User: The target is an archaeal antitoxin SocA-like Panacea domain-containing protein.

Target sequence: MYEKDIVAYLLRECGGLHPFHISRIVALLDMKYLEEKGKKLTEVDYQKTPYGFYSNKIPEILNELPVEKVEEEGYKYLKLKDDANLKIELPKEIEEKINELLDEICELSDEELNKRIIQSKYYQML

Starting binder: NKYLKSFFLKKEEKKKEKSSDEFYKELFKKNYEYMKEKGMDIKKLIKYYAWLALEDEEEYKSLVQ

Computed backbone of the complex, before any changes:
Amino acid sequence: MYEKDIVAYLLRECGGLHPFHISRIVALLDMKYLEEKGKKLTEVDYQKTPYGFYSNKIPEILNELPVEKVEEEGYKYLKLKDDANLKIELPKEIEEKINELLDEICELSDEELNKRIIQSKYYQML
Amino acid sequence: NKYLKSFFLKKEEKKKEKSSDEFYKELFKKNYEYMKEKGMDIKKLIKYYAWLALEDEEEYKSLVQ
């Protein structure tokens, strides 16, 4: 039930993110929770593909948030609109887990990030 | 912001040969035949992967024509 707050938190905390990164970070957070706590954090459904996953829920969440596309120096990403007045209500424990995950993965390339998902036990169970 | 820059800037410094855009297109092509075989709607596949890459649907449609 936290999906929307998690995506909003990611966008605020990172200053903006590409949809590829948003989808991978949410999936990795669910994998982390499944591994540590025995269940996923979000109700996002993932459909397995040979080289990753697909999920309609994440684009649906983004359509409900006040985001805009930004293009800077060859980068494309989504960010929260400057005048967005969102209340992001996440338990502190969840925020800490998100920040921990971000620090673990922020140096990974797109290929490395996707590979981490493909190699996960959760992905194999899909 | 350090996360935004890490996800975009450091990849160039530490890697790399293939642009993110090229990688996203390869992901689409590799997954497309499998997803099509599984009976997924082709229009939905193109829409999803174009969204995932933050690109126009027409660009992705052309990759499988």

All structures and effects discussed here are computed predictions of the binding interface, not measurements.

The first trial makes the binder replacements L4F, K30L, Y34I and Y48V. The old residues touch the target's G16 and Y77, Y51, P50, and Y54 and S55, respectively. Would you expect this to help engagement?

Expert: No, predicted engagement seems unaffected, so the starting binder remains the working design. F4 lies against the target's Y75 and Y77, while L30, I34 and V48 cover Y51, P50 and Y54. These nonpolar contacts may offset the lost hydrogen bond to the target's S55.

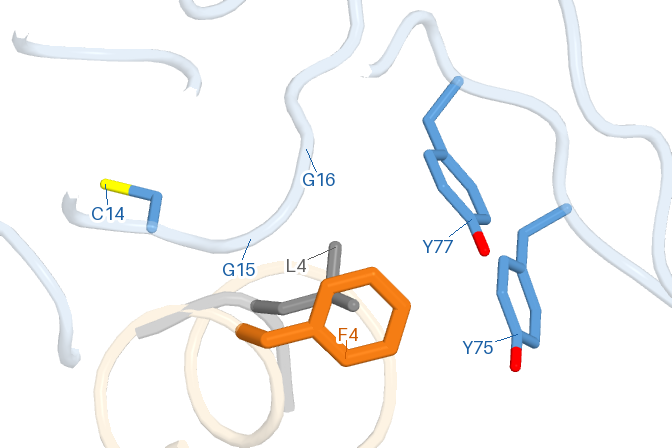
L4F near the target's G16, Y75 and Y77, with the old side chain gray, the new one orange and target residues blue. Throughout, dashed lines are the polar contacts of just the one model drawn; the discussion ignores those that don't recur across predictions.

User: Next come S6K, K10R, K11D and N31M. S6 touches the target's C106, the lysines pair with E107 and D110, and N31 hydrogen-bonds to T49 and Y51. What is the expected affinity change?

Expert: A predicted increase, making this the working design. M31 lies across the target's T49, G52 and F53, K6 pairs with E107, and R10 with E112. The nonpolar contact and new salt bridges plausibly outweigh placing D11 near the target's like-charged D110.

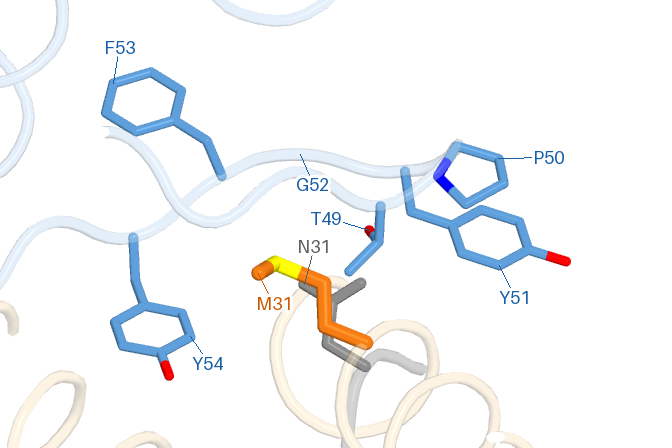
N31M beside the target's T49 to Y54.

User: Do N1P, F7V, E12K and M31D together enhance predicted binding? N1 contacts the target's E13 and C14, F7 a patch including L17, I25 and I105, E12 Y75, and M31 the T49, G52 and F53 surface.

Expert: No, predicted binding falls. P1 loses steady contact, V7 moves to the target's Y75, and D31 gives up G52 and F53. New hydrogen bonds from D31 and a salt bridge from K12 to the target's E73 apparently cannot repay the lost packing.

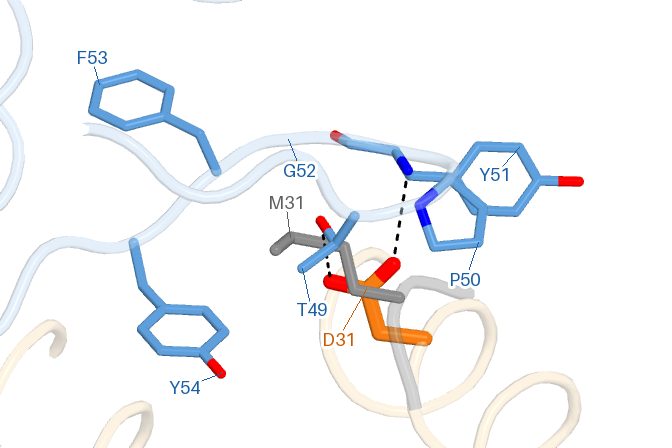
M31D among the target's T49, Y51, G52 and F53.

User: Consider K6W, K14N, M31F and W51M. The lysines pair with the target's E107 and E112, M31 covers G52 and F53, and W51 touches P19, I58, P59 and L62. Is this variant predicted to bind more weakly than the working design, or more strongly?

Expert: Much more weakly, the prediction says. W6 and F31 touch more target residues, but both salt bridges disappear and M51 only grazes the target's L78. Added aromatic bulk seems a poor trade for those losses.

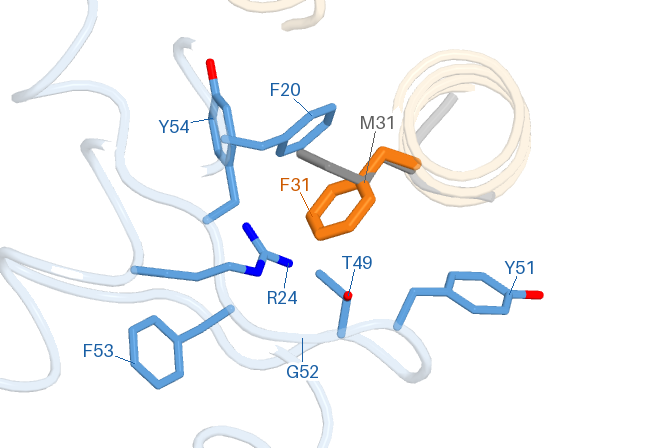
M31F near the target's T49, Y51, F53 and Y54, with the old binder laid onto the new pose.

User: Would you expect N1S, F8M, Y34P and L54K to help? N1 touches the target's E13 and C14, F8 its H18, Y75 and Y77, Y34 its T49 to Y51, and L54 its P19, K69 and K76 to L78.

Expert: No, they are predicted to hinder engagement severely, leaving no reliable placement for the binder. Proline may disrupt its second helix, and K54 would bring positive charge toward the target's K69 and K76. Both explanations are inferences.

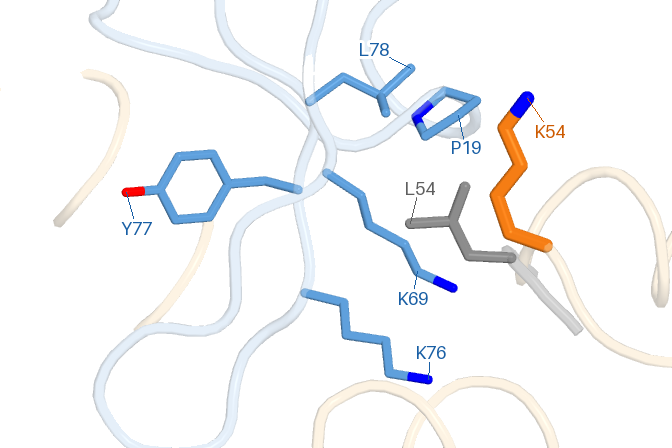
L54K with the target's P19, K69, K76, Y77 and L78.

User: What affinity change is expected from K2R, F7L, D11Y and K44R? K2 pairs with the target's D103, F7 covers the I25 patch, D11 sits near D110, and K44 touches Y54.

Expert: None to speak of is predicted. The arginines preserve the lysines' contacts, while L7 and Y11 find no lasting partner. Either F7 matters less than its contacts suggest, or removing D11's repulsion compensates.

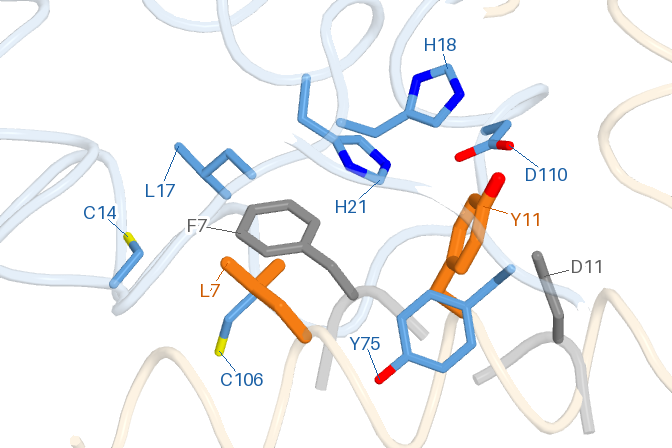
F7L and D11Y near the target's L17, H21, C106 and D110.

User: Does the Y24V, L27W, K30L, Y34W variant enhance modelled binding? Y24 touches the target's H18 and F20 and hydrogen-bonds to D110. The other three all touch the target's Y51.

Expert: No, predicted binding drops sharply, and no trustworthy complex emerges. Valine cannot supply Y24's ring or hydroxyl, and two tryptophans may crowd the target's Y51. K30L is a less likely cause, since the first trial tolerates it.

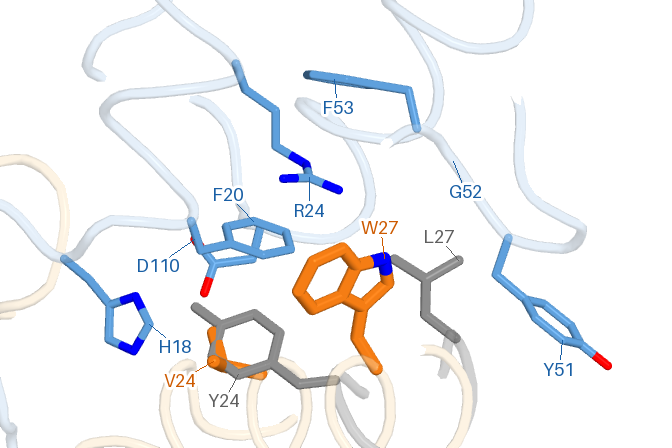
L27W and Y24V with the target's H18, F20, Y51 and D110.

User: Would predicted binding be weaker or stronger with R10Q and E12L? R10 bonds to the backbone of the target's E107 and pairs with E112, while E12 hydrogen-bonds to Y75.

Expert: Probably neither, as the variant and the working design are modelled as roughly equal. Q10 keeps the backbone bond without the salt bridge, and L12 loses steady contact. The two lost polar interactions therefore seem dispensable.

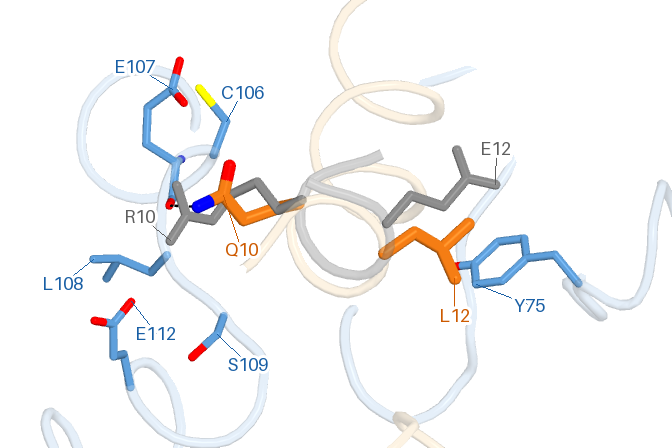
R10Q and E12L near the target's Y75, E107 and E112.

User: Would you expect F7H, F8Y, E12Q and A53Y to help? F7 covers the target's I25 patch, F8 and E12 touch its Y75, and A53 brushes H18 and K76.

Expert: No, they should hinder predicted engagement. H7 hydrogen-bonds to the target's H21 and L108, Y8 retains only Y75, Q12 disengages, and Y53 meets H18 and F20. Binder L52 loses its backbone bond to H18, perhaps through crowding by Y53. That bond is also lost harmlessly in the K2R trial, so the contacts give no clear explanation.

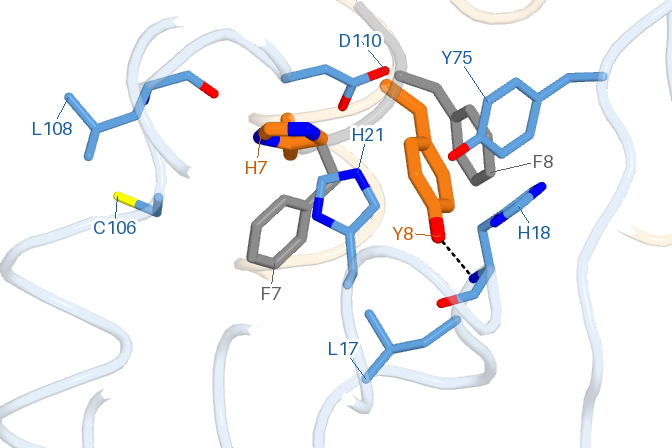
F7H and F8Y near the target's H18, H21, Y75 and L108.

User: What is the expected affinity change for F7S with L52M? F7 touches the target's L17, H21, I25, I105 and C106. L52 touches F20, and its backbone bonds to H18.

Expert: An increase is predicted, and this becomes the working design. The binder shifts, S7 makes no steady contact, and M52 reaches the target's P19, F20, I58 and P59. Flexible methionine plausibly fits this hydrophobic surface better, though removing F7 may enable the shift. Binder Y48 also regains its bond to the target's S55.

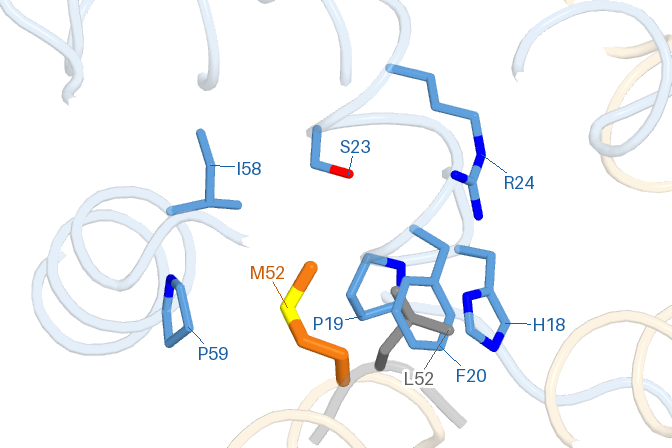
L52M among the target's P19, F20, I58 and P59.

User: Does combining S7K, L45Y, W51R and L54M enhance computed binding? S7 has no stable partner, L45 touches the target's Y54, W51 its P19, P59 and L62, and L54 its P19, K69 and K76 to L78.

Expert: No, predicted binding is essentially unaltered, although the pose moves. Y45 and M54 retain the old contacts, while R51 keeps only the target's P59. A salt bridge from K7 to the target's D110 may compensate, so tryptophan is not indispensable at binder position 51.

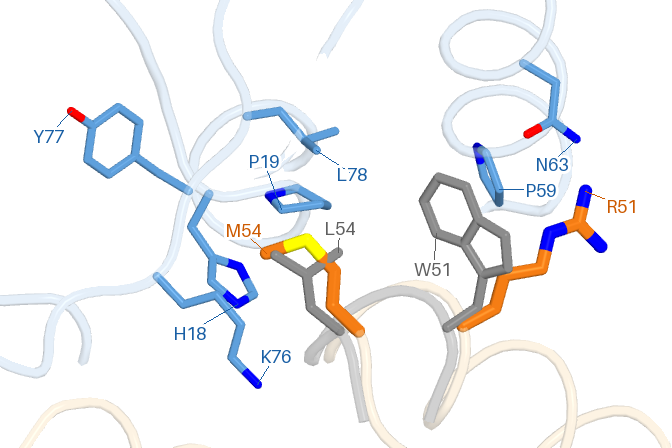
L54M and W51R near the target's P19, P59, K76 and L78.

User: Are F8Y, E12N, F23K and Y34N expected to make binding weaker or stronger? F8 now touches the target's I105 and C106, E12 nothing steadily, F23 its D110, E111 and N114, and Y34 its T49 to Y51.

Expert: Weaker, most likely, by prediction. Y8 and N12 reach the target's E107 and K23 pairs with D110, but N34 keeps only P50. Binder M31 also leaves the target's G52 and F53. Reduced packing along the second helix probably outweighs the polar gains.

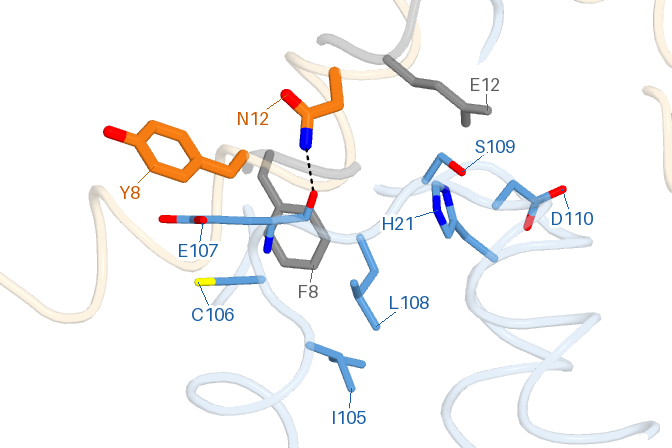
F8Y and E12N beside the target's I105, C106 and E107.

User: Would you expect K5Y, K30M, M31Q and E55D to help? K5 has no steady contact, K30 touches the target's Y51, M31 its G52 and F53, and E55 pairs with K76.

Expert: No, modelled engagement seems unaffected. Y5 hydrogen-bonds to the target's E72 and Y77, possibly offsetting the salt bridge that shorter D55 loses. M30 keeps the target's Y51, and Q31, unbranched like methionine, still reaches G52 and bonds to its backbone.

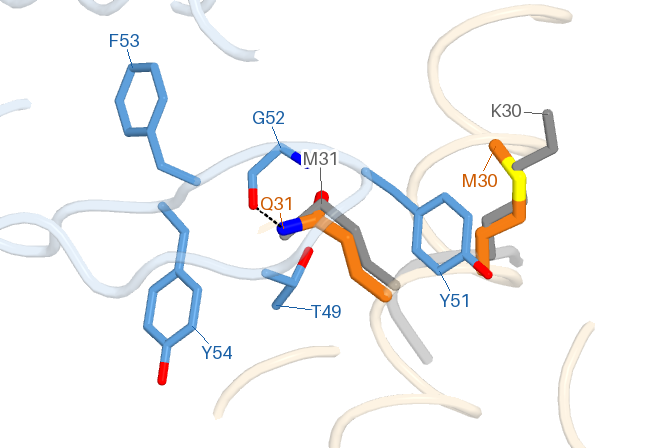
M31Q and K30M beside the target's T49, Y51, G52 and F53.

User: What affinity change is expected from L9T, E12H, M35E and A53L? M35 rests on the target's T49 and Y54, while the others make little or no contact.

Expert: Hardly any is predicted, despite a shifted pose. E35 keeps both contacts and hydrogen-bonds to the target's Y54, suggesting that this site accepts a long polar side chain. The other three remain peripheral.

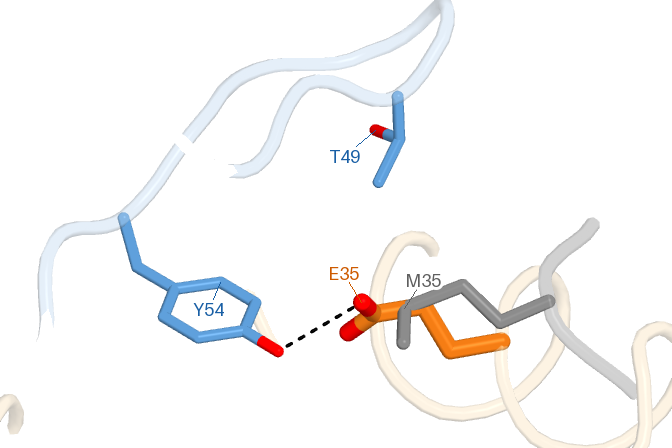
M35E with the target's T49 and Y54.

User: Is the Y3L, F8I, S19T, A53S variant predicted to enhance binding? Y3 touches the target's C14 and F8 its I105 and C106. S19 has no steady partner, and A53 skims the target's H18 and F20.

Expert: Yes, it enhances predicted binding and becomes the working design. L3 settles on the target's L17 and C106, I8 on Y75, and L4 gains Y77. T19 and S53 make little or no contact, so the smaller aliphatic residues may be seating the first helix better, though neither is tested alone.

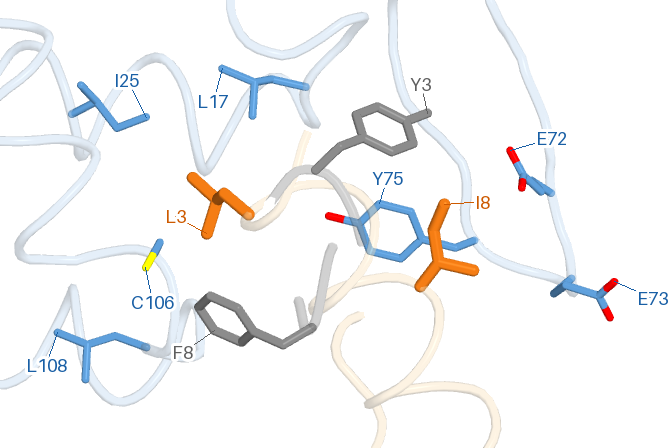
Y3L and F8I near the target's L17, Y75 and C106, with the old binder laid onto the new pose.

User: Would modelled binding be weaker or stronger with S7V, R10M, L27V and M31L? S7 grazes the target's H21 and Y75, R10 bonds to E107, L27 touches Y51, and M31 covers T49, G52 and F53.

Expert: Weaker is the prediction. The binder shifts, V7 has no steady contact, and M10 trades the target's E107 for Y75. V27 hardly reaches the target's Y51, and L31 touches only that residue. These shorter, branched side chains probably cover the surface less well.

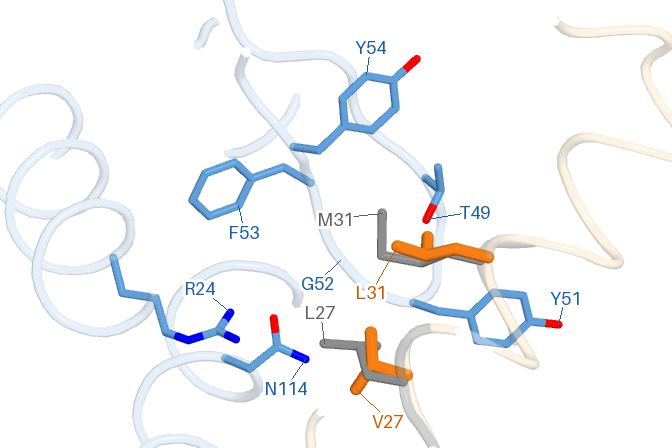
M31L and L27V near the target's T49, Y51, G52 and F53.

User: Which design is best overall?

Expert: The one carrying Y3L, S6K, F7S, F8I, K10R, K11D, S19T, N31M, L52M and A53S. It is predicted to bind far better than the start, with a confidently modelled interface.

Final binder: NKLLKKSILRDEEKKKEKTSDEFYKELFKKMYEYMKEKGMDIKKLIKYYAWMSLEDEEEYKSLVQ

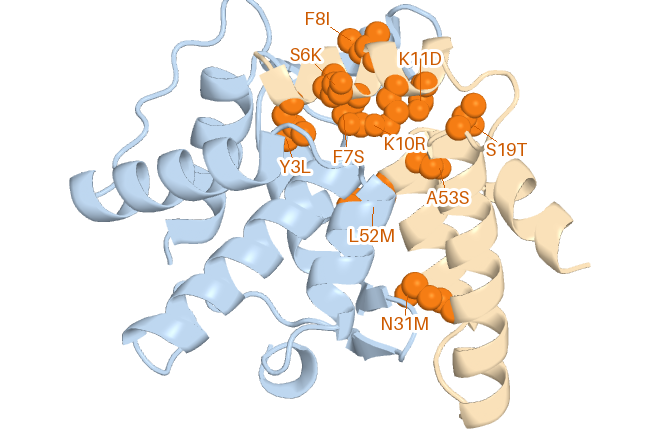
The final complex, with the target pale blue, the binder pale orange and side chains that differ from the start as orange spheres.

User: What does this target want from a binder?

Expert: Bearing in mind that every trial combines replacements, the predictions favor well-fitted nonpolar contact over bulk. In the binder's second helix, they favor a long, unbranched residue at 31, preferably methionine, with L27 and Y34 beside it on the target's T49 to F53 stretch. Aromatic F23 and Y24 meet the target's D110, with Y24 supplying a hydrogen bond.

Further along the binder, they favor methionine at 52 against the target's P19, F20, I58 and P59, and leucine or methionine at 54 against P19 and K76 to L78. The first helix does well with aliphatic residues at 3 and 8, serine at 7, and K6 facing the target's acidic E107.

The changes to avoid, each seen only in combinations predicted to bind worse, are aspartate, leucine or phenylalanine at binder position 31, valine at 24, proline, tryptophan or asparagine at 34, and lysine at 54.